Researcher: The binder covers a helical patch and the neighbouring loops of a ProQ/FinO domain-containing protein from Methylophilaceae. It is a 65-residue minibinder with three helices.

The target sequence is: MGLEKLAELKKQLAEEIKQKQPAKPAKPKNTARVDPVVLIIGKLQKFYPKAFPKNPIPKVPLKIGVLEDLQARSEEIGISKEDLQLAIKTWCKSSRYWQACKEGANRLDLDGNPDGVVEAAGAAHARGMVRKQAKPKQTSPE

The starting binder is: SPPRVRGMLRSPRAYRRLVRRFARILKRYGVEGAERVARAMGMSDEDWFDFLIDVVQEVEKEEAQ

Backbone model:
């Protein structure tokens, strides 16, 4: 419950008490310098935990068209269509996403319901993506 | 990432401990400090990015609780 902790939490928030006015600029959040796409992906995991599971739960192959489904809900979830596109692109860049794309695996919609499967060509593509990201960088810094 | 680091990222118990440890590092030293620690461990850029998503959520969860 933590009701008695409210008084104790006020001590922790004493660092925040720098401004009793409800403005928040007096103390930057711990995440203030984090890339915004990280925060957006975190929101997607809260809104759609079955489509965007948290580690160590493995990533899952996503429904073809899942970006369009998300963008249709952009006002509802408070994330612009452009930010959703960036988030999905970023989520799907990782080798951990492509490792989940095994032939015959279900693709999941935003609610975690099966919608399509990973076909043989998709699985072959995914293996290529994993192999490409496992290679050492070829370009040298100047 | 090196095999040892990849092993920790795939072990559920070790992963959770690592996320909580980095949440404390992030709170104290910021995201730049946490990244330096991760790079010192040999974590790849890709693994760092995926890991950071979970670390940030852990920080937010702890502060909301």
């Amino acid at each position: 419950m933590g009701l008695e902790k409210l008084a104790e939490l006020k001590k922790q928030l004493a660092e925040e008490i720098k401004q009793k006015q409800p403005a928040k600029p007096a103390k930057p959040k711990n995440t203030a310098r984090v890339d915004p796409v990280v925060l957006i992906i975190g929101k997607l995991q809260k809104f759609y935990p079955k489509a965007f599971p948290k580690n160590p739960i493995p990533k899952v192959p996503l429904k073809i068209g899942v970006l369009e489904d998300l963008q249709a809900r952009s006002e509802e979830i408070g994330i612009s269509k452009e930010d959703l596109q960036l988030a999905i692109k970023t989520w799907c860049k990782s080798s951990r996403y492509w490792q989940a794309c095994k032939e015959g695996a279900n693709r999941l919609d935003l609610d975690g319901n099966p919608d399509g499967v990973v076909e043989a060509a998709g699985a072959a593509h995914a293996r290529g993506m994993v192999r490409k990201q496992a290679k050492p960088k070829q370009t040298s810094p100047e | 990432s090196p095999p040892r680091v990849r092993g920790m990222l795939r072990s559920p118990r070790a992963y959770r401990r690592l996320v909580r440890r980095f949440a404390r590092i992030l709170k104290r030293y910021g995201v730049e400090g946490a990244e330096r620690v991760a790079r010192a461990m040999g974590m790849s850029d890709e693994d760092w990015f995926d890991f950071l998503i979970d670390v940030v959520q852990e920080v937010e969860k702890e502060e909301a609780q």

What is that surface like?

Modeller: The target's V37, V38 and I41 form a nonpolar centre, bordered by polar and basic residues such as N30, R33, N55, K59, S95 and R96. The binder's third helix lies across it. All structures and outcomes here are computed predictions, not laboratory measurements.

Researcher: The binder's I53, in the third helix, rests on the target's V38 and I41. In which direction does I53→E push predicted binding?

Modeller: Downward, with no reliable placement on the target. Isoleucine probably fits this nonpolar spot closely, and glutamate changes the shape while bringing a charge that is costly to bury.

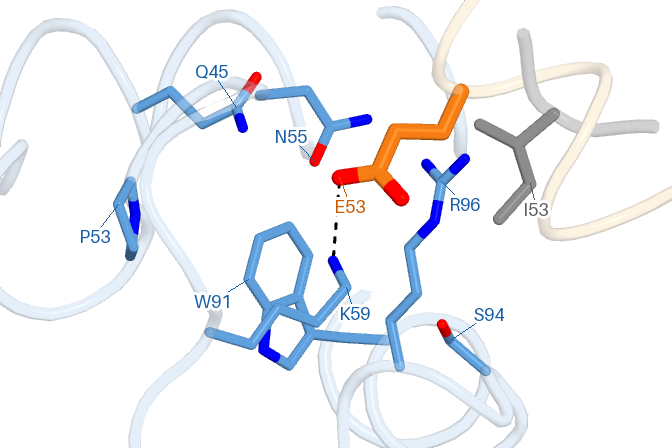
I53→E near the target's Q45, N55 and K59, with the old side chain gray, the new one orange and target residues blue. In every panel, a dashed line is a polar contact in that particular model; some don't hold up in repeat predictions, and the text doesn't count them.

Researcher: The binder's Y15 touches and hydrogen-bonds to target N55, L52 lies against target V38, and E63 hydrogen-bonds to target N30. Does Y15→E/L52→I/E63→Y leave predicted binding unchanged?

Modeller: No, it goes down, and the binding mode becomes uncertain. Losing the aromatic ring or reshaping the leucine could loosen the fit, but the swaps can't be judged separately.

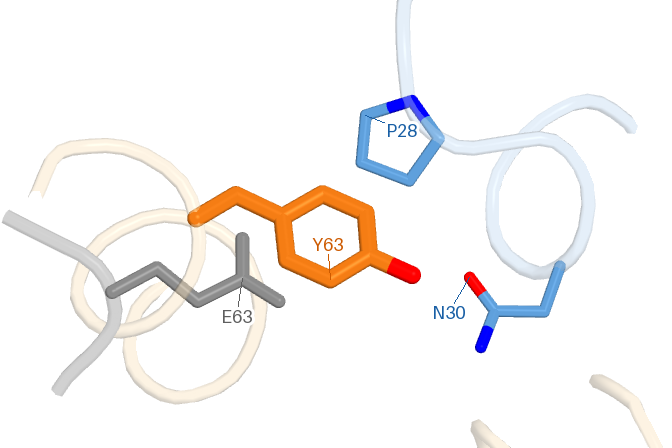
E63→Y beside the target's P28 and N30.

Researcher: If the binder carried only E63→Q, at that hydrogen bond to target N30, would its predicted binding get stronger?

Modeller: No, it would stay about the same. Q63 only grazes N30, while the binder's E46 gains a hydrogen bond to the backbone of target R96. The charge at binder position 63 seems dispensable. The starting design remains the running best.

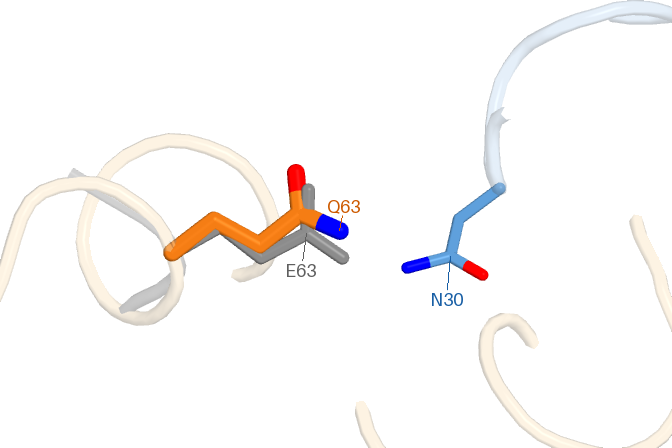
E63→Q beside the target's N30.

Researcher: Back to the binder's L52, against target V38. Is the L52→F variant predicted to be a stronger binder?

Modeller: No, a weaker one, without a dependable pose. Phenylalanine is hydrophobic too, so the likely problem is shape: a rigid ring may not fit where leucine does.

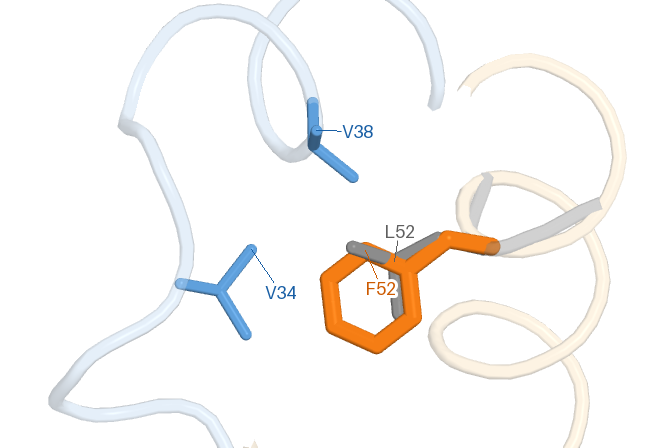
L52→F with the target's V34 and V38.

Researcher: The binder's E46 touches target S94 and hydrogen-bonds to S95. Its D50 forms salt bridges with target K59 and R96, and its E60 with target K46. In which direction does E46→L/D50→S/E60→Y push modelled binding?

Modeller: Sharply downward, leaving no credible complex. Stripping acids from a face that meets lysine and arginine plausibly costs attraction, though no one swap can be blamed.

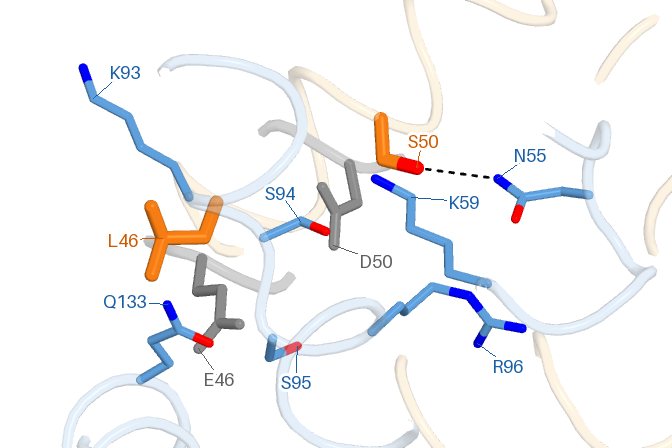
E46→L/D50→S near the target's K59, S94, S95 and R96.

Researcher: Does I53→M, where the binder's isoleucine meets target V38 and I41, leave predicted binding unchanged?

Modeller: No, it falls a long way, and the binder finds no settled position. Being nonpolar is evidently not enough. Methionine is longer and more flexible, and may miss the fit of a compact, branched side chain.

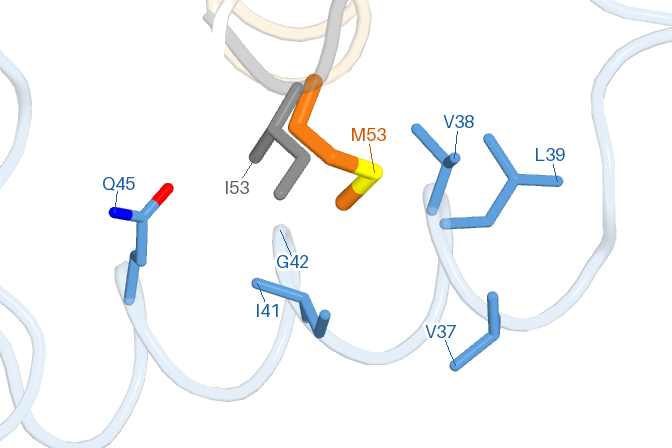
I53→M with the target's V38, I41, G42 and Q45.

Researcher: The binder's E46, D54 and E63 hydrogen-bond to target S95, N55 and N30, respectively. With E46→H/D54→Y/E63→N, would predicted binding get stronger?

Modeller: No, it would weaken greatly, with the arrangement left in doubt. Since binder position 63 tolerates glutamine, I suspect the rings replacing the other acids, but that is an inference.

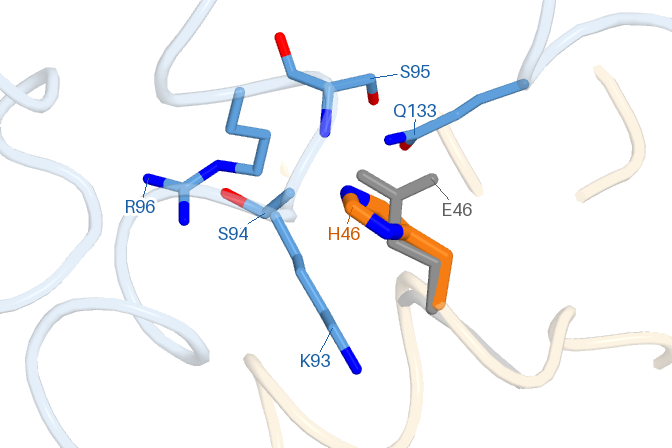
E46→H near the target's S94, S95 and R96.

Researcher: The binder's K27, in the first helix, touches target N30, while L52 and I53 cover target V38. Is K27→R/L52→I/I53→R a stronger binder in the predictions?

Modeller: No, it's weaker, and no pose is convincing. Arginine puts a long, charged chain in the nonpolar centre. That fits the sensitivity of binder position 53, though the other swaps may contribute.

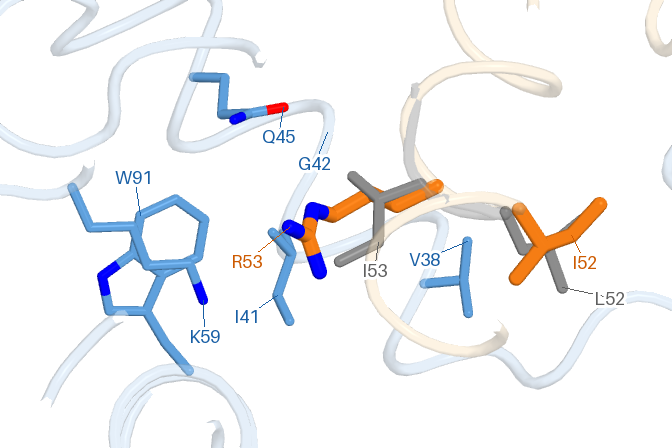
I53→R/L52→I near the target's V38, I41 and Q45.

Researcher: The binder's D54 and E63 hydrogen-bond to target N55 and N30, and its E60 pairs with target K46. In which direction does D54→F/E60→F/E63→G push expected binding?

Modeller: Steeply downward, with no trustworthy pose. Phenylalanine can't make those polar bonds, and glycine may fray the helix end. Their separate effects are unknown.

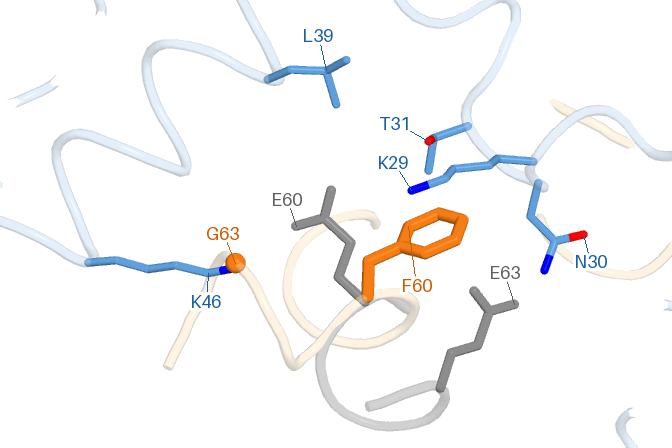
E60→F/E63→G near the target's N30, L39 and K46.

Researcher: The binder's E46 bonds to target S95, and L52 and I53 sit on the nonpolar centre. Does E46→Y/L52→M/I53→F leave computed binding unchanged?

Modeller: No, it drops heavily, and the docking is unresolved. The design disturbs the central packing and a polar attachment together, and either could be responsible.

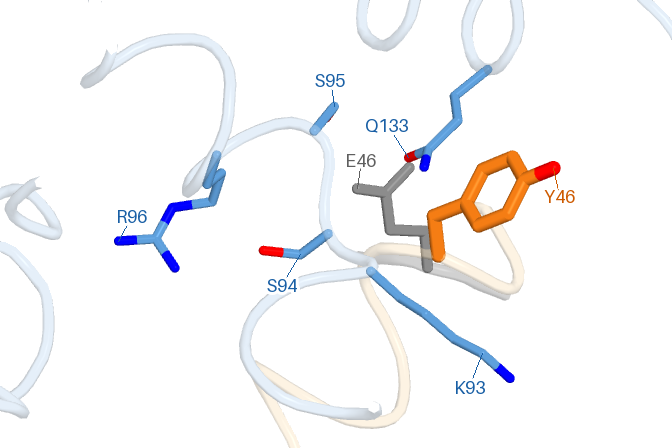
E46→Y near the target's S94, S95 and R96.

Researcher: The binder's D50 bridges to target K59 and R96. If it carried D50→L alone, would predicted binding get stronger?

Modeller: No, it would be far weaker, with no clear binding mode. Leucine is similar in size but can't pair with those positive charges. This single swap suggests that the aspartate is an anchor.

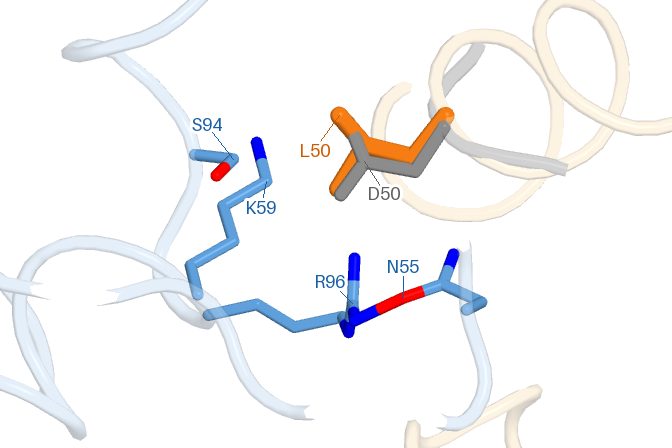
D50→L with the target's N55, K59, S94 and R96.

Researcher: In the binder's second helix, V31 touches target R33 and V34, and E32 forms a salt bridge with that arginine. The binder's Q57 lies on target G42 and K54 and hydrogen-bonds to Q45. Is V31→D/E32→W/Q57→H predicted to bind more strongly?

Modeller: No, much more weakly, and its placement is unreliable. A charge against a valine, a missing salt bridge and an altered hydrogen-bonding group are all possible causes.

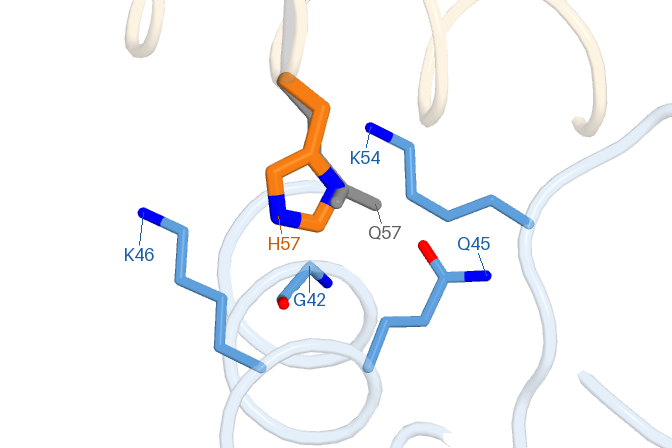
Q57→H near the target's G42, Q45 and K54.

Researcher: The binder's E32 pairs with target R33, V56 rests on target V34 and V38, and E63 bonds to target N30. In which direction does E32→D/V56→F/E63→L push predicted binding?

Modeller: Far downward, again without a firm pose. The ring may crowd the target's valines, or the shorter acid may fall short of its arginine. The starting design is still the running best.

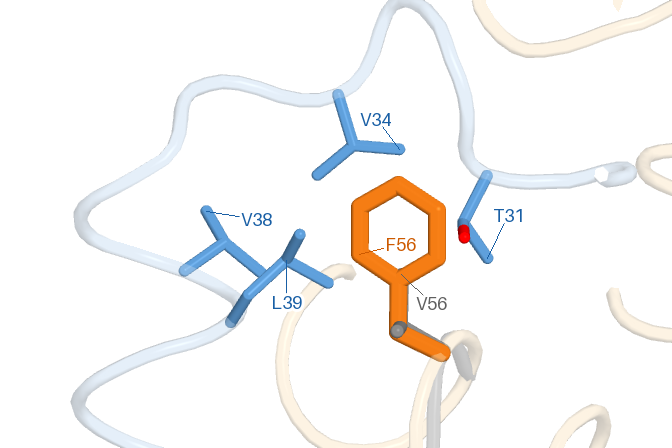
V56→F with the target's T31, V34, V38 and L39.

Researcher: The binder's P12, in the first helix, touches target P56. Does P12→E leave predicted binding unchanged?

Modeller: No, it goes up. E12 still touches P56, and the pose shifts. That contact doesn't explain the gain, although extra negative charge might suit this basic target. This design becomes the running best, and E12 is carried forward.

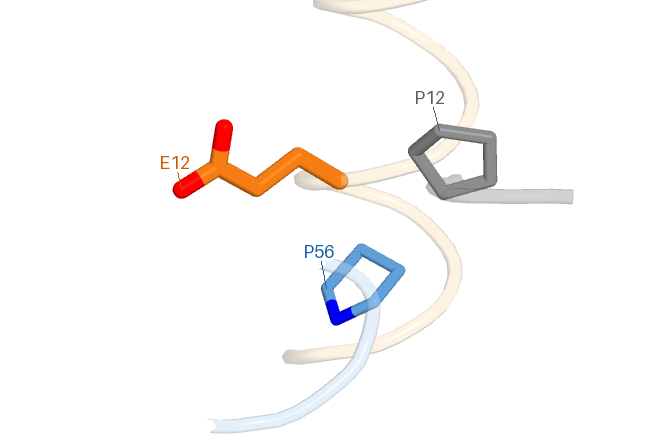
P12→E beside the target's P56.

Researcher: In that design, the binder's I53 still meets target V38 and I41. If it carried I53→F, would modelled binding get stronger?

Modeller: No, it would weaken drastically, and the complex is no longer well defined. With glutamate and methionine also losing as single swaps, the site appears to select for isoleucine's shape.

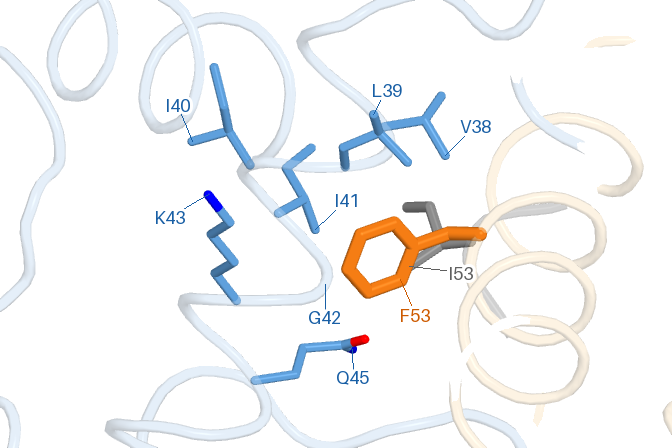
I53→F with the target's V38, I41, G42 and Q45.

Researcher: In the running best, the binder's D47 forms a salt bridge with target R96. Is the D47→S variant expected to be a stronger binder?

Modeller: No, a much weaker one. S47 keeps no steady contact with the target, and the binder's M41 now touches target L6, away from the main patch. Neutral serine can't replace the salt bridge, which probably helps hold the third helix in place.

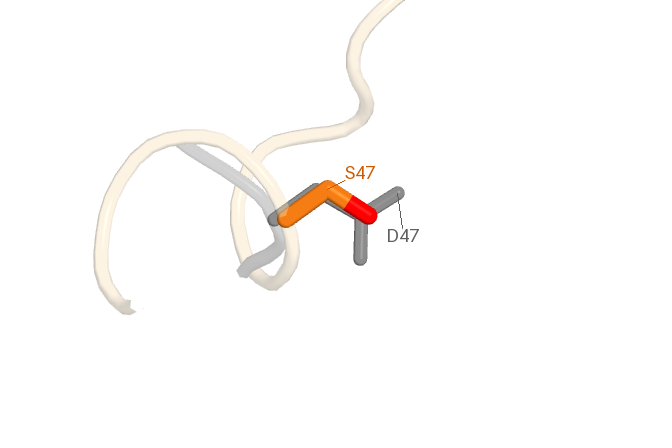
A close-up of D47→S, with no target residue near enough to be drawn.

Researcher: The binder's K27 touches target N30, its E46 hydrogen-bonds to target S95 and the R96 backbone, and its V56 lies on target T31, V34 and V38. In which direction does K27→G/E46→Y/V56→D push predicted binding?

Modeller: Strongly downward, and the pose moves. G27 has no lasting contact, Y46 lies against target Q133, and D56 keeps only target V38. The binder's L26 leaves target N30, and its E32 loses target R33. New hydrogen bonds, from binder Y15 to target R96 and binder D47 to target S95, don't compensate, nor does binder F49 reaching target D35. Charge on the nonpolar patch and the loss of the acid at binder position 46 are both plausible causes.

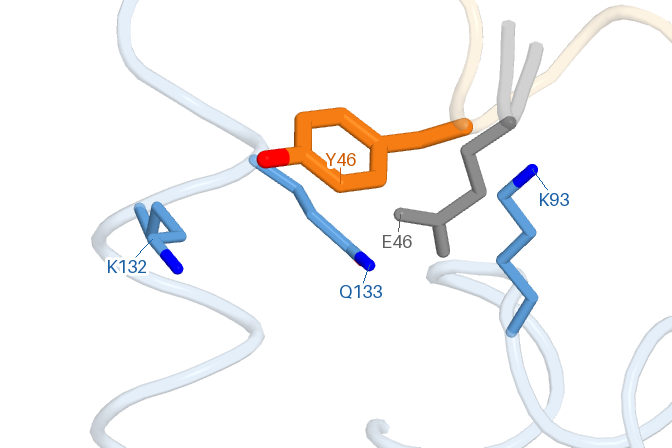
E46→Y near the target's K93, K132 and Q133.

Researcher: The binder's L26 and K27 both touch target N30, and its E46 sits against target S94 and S95, bonding to S95 and the R96 backbone. Does L26→F/K27→L/E46→D leave predicted binding unchanged?

Modeller: No, it rises. F26 spreads over target N30, T31 and V34, and L27 stays on N30. D46 keeps the hydrogen bonds to target S95 but gives up the other contacts. The binder's E63 now also rests against target N30, while its V56 leaves target T31. Broader packing by the ring may help, but no swap is isolated. All three join E12 in the running best.

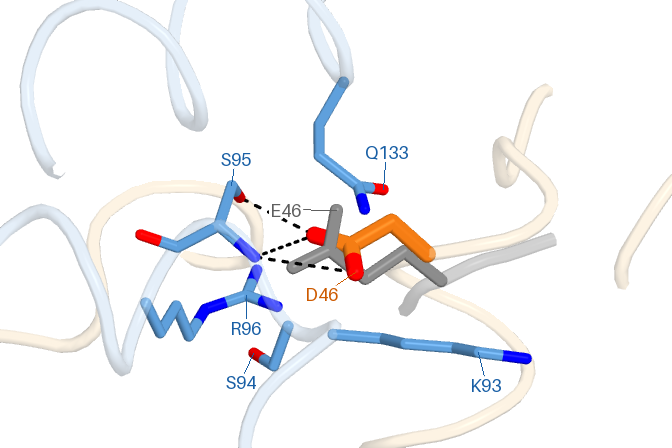
E46→D with the target's S94, S95 and R96.

Researcher: The binder's V59, in the third helix, only brushes target N30 and T31. If it carried V59→I, would predicted binding get stronger?

Modeller: No, it would weaken instead. I59 just skims target N30. The binder's I53 picks up target V38, but its V31 loses target V34 and its E32 no longer packs against target R33. The added bulk may nudge the second helix away.

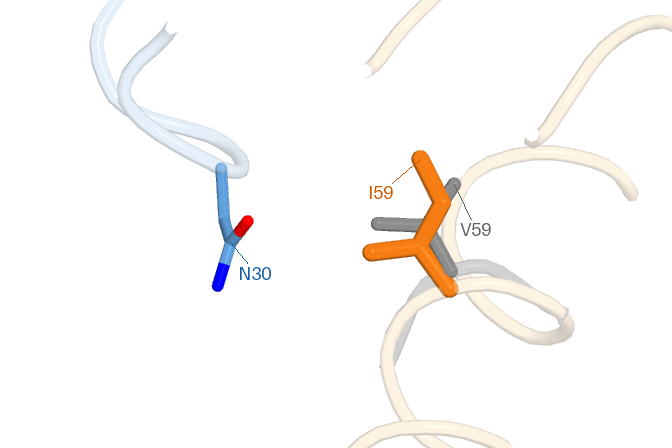
V59→I beside the target's N30.

Researcher: Which design is best overall?

Modeller: The one carrying P12→E/L26→F/K27→L/E46→D. It is predicted to bind far better than the start, with a confidently modelled interface.

Its sequence is: SPPRVRGMLRSERAYRRLVRRFARIFLRYGVEGAERVARAMGMSDDDWFDFLIDVVQEVEKEEAQ

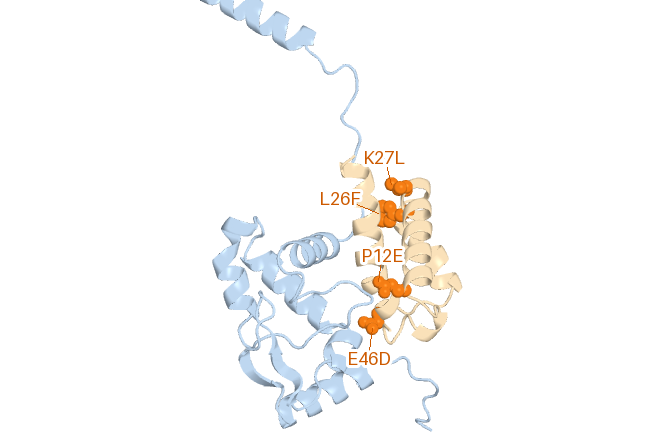
The whole final complex, with the target pale blue, the binder pale orange and the side chains that differ from the start as orange spheres.

Researcher: What does this target want from a binder?

Modeller: The predictions favor closely fitted nonpolar side chains over the target's V34, V37, V38 and I41, supplied by the binder's F49, L52, I53 and V56. Single swaps support leucine at 52 and isoleucine at 53, while F49 is never varied.

They also favor acids facing the target's basic rim. The clearest cases are binder D47 against target R96, and binder D50 against target K59 and R96. With less direct evidence, binder position 46 suits an acid bonding to target S95, and binder E32, D54 and Q57 supply polar partners for target R33, N55 and Q45. At the edges, the predictions favor binder E12 and, as a set with D46, F26 and L27 beside target N30.

The things to avoid on the binder, by these predictions, are neutralizing D47 or D50, putting charge or a different shape at 53, placing a ring at 52, and enlarging V59.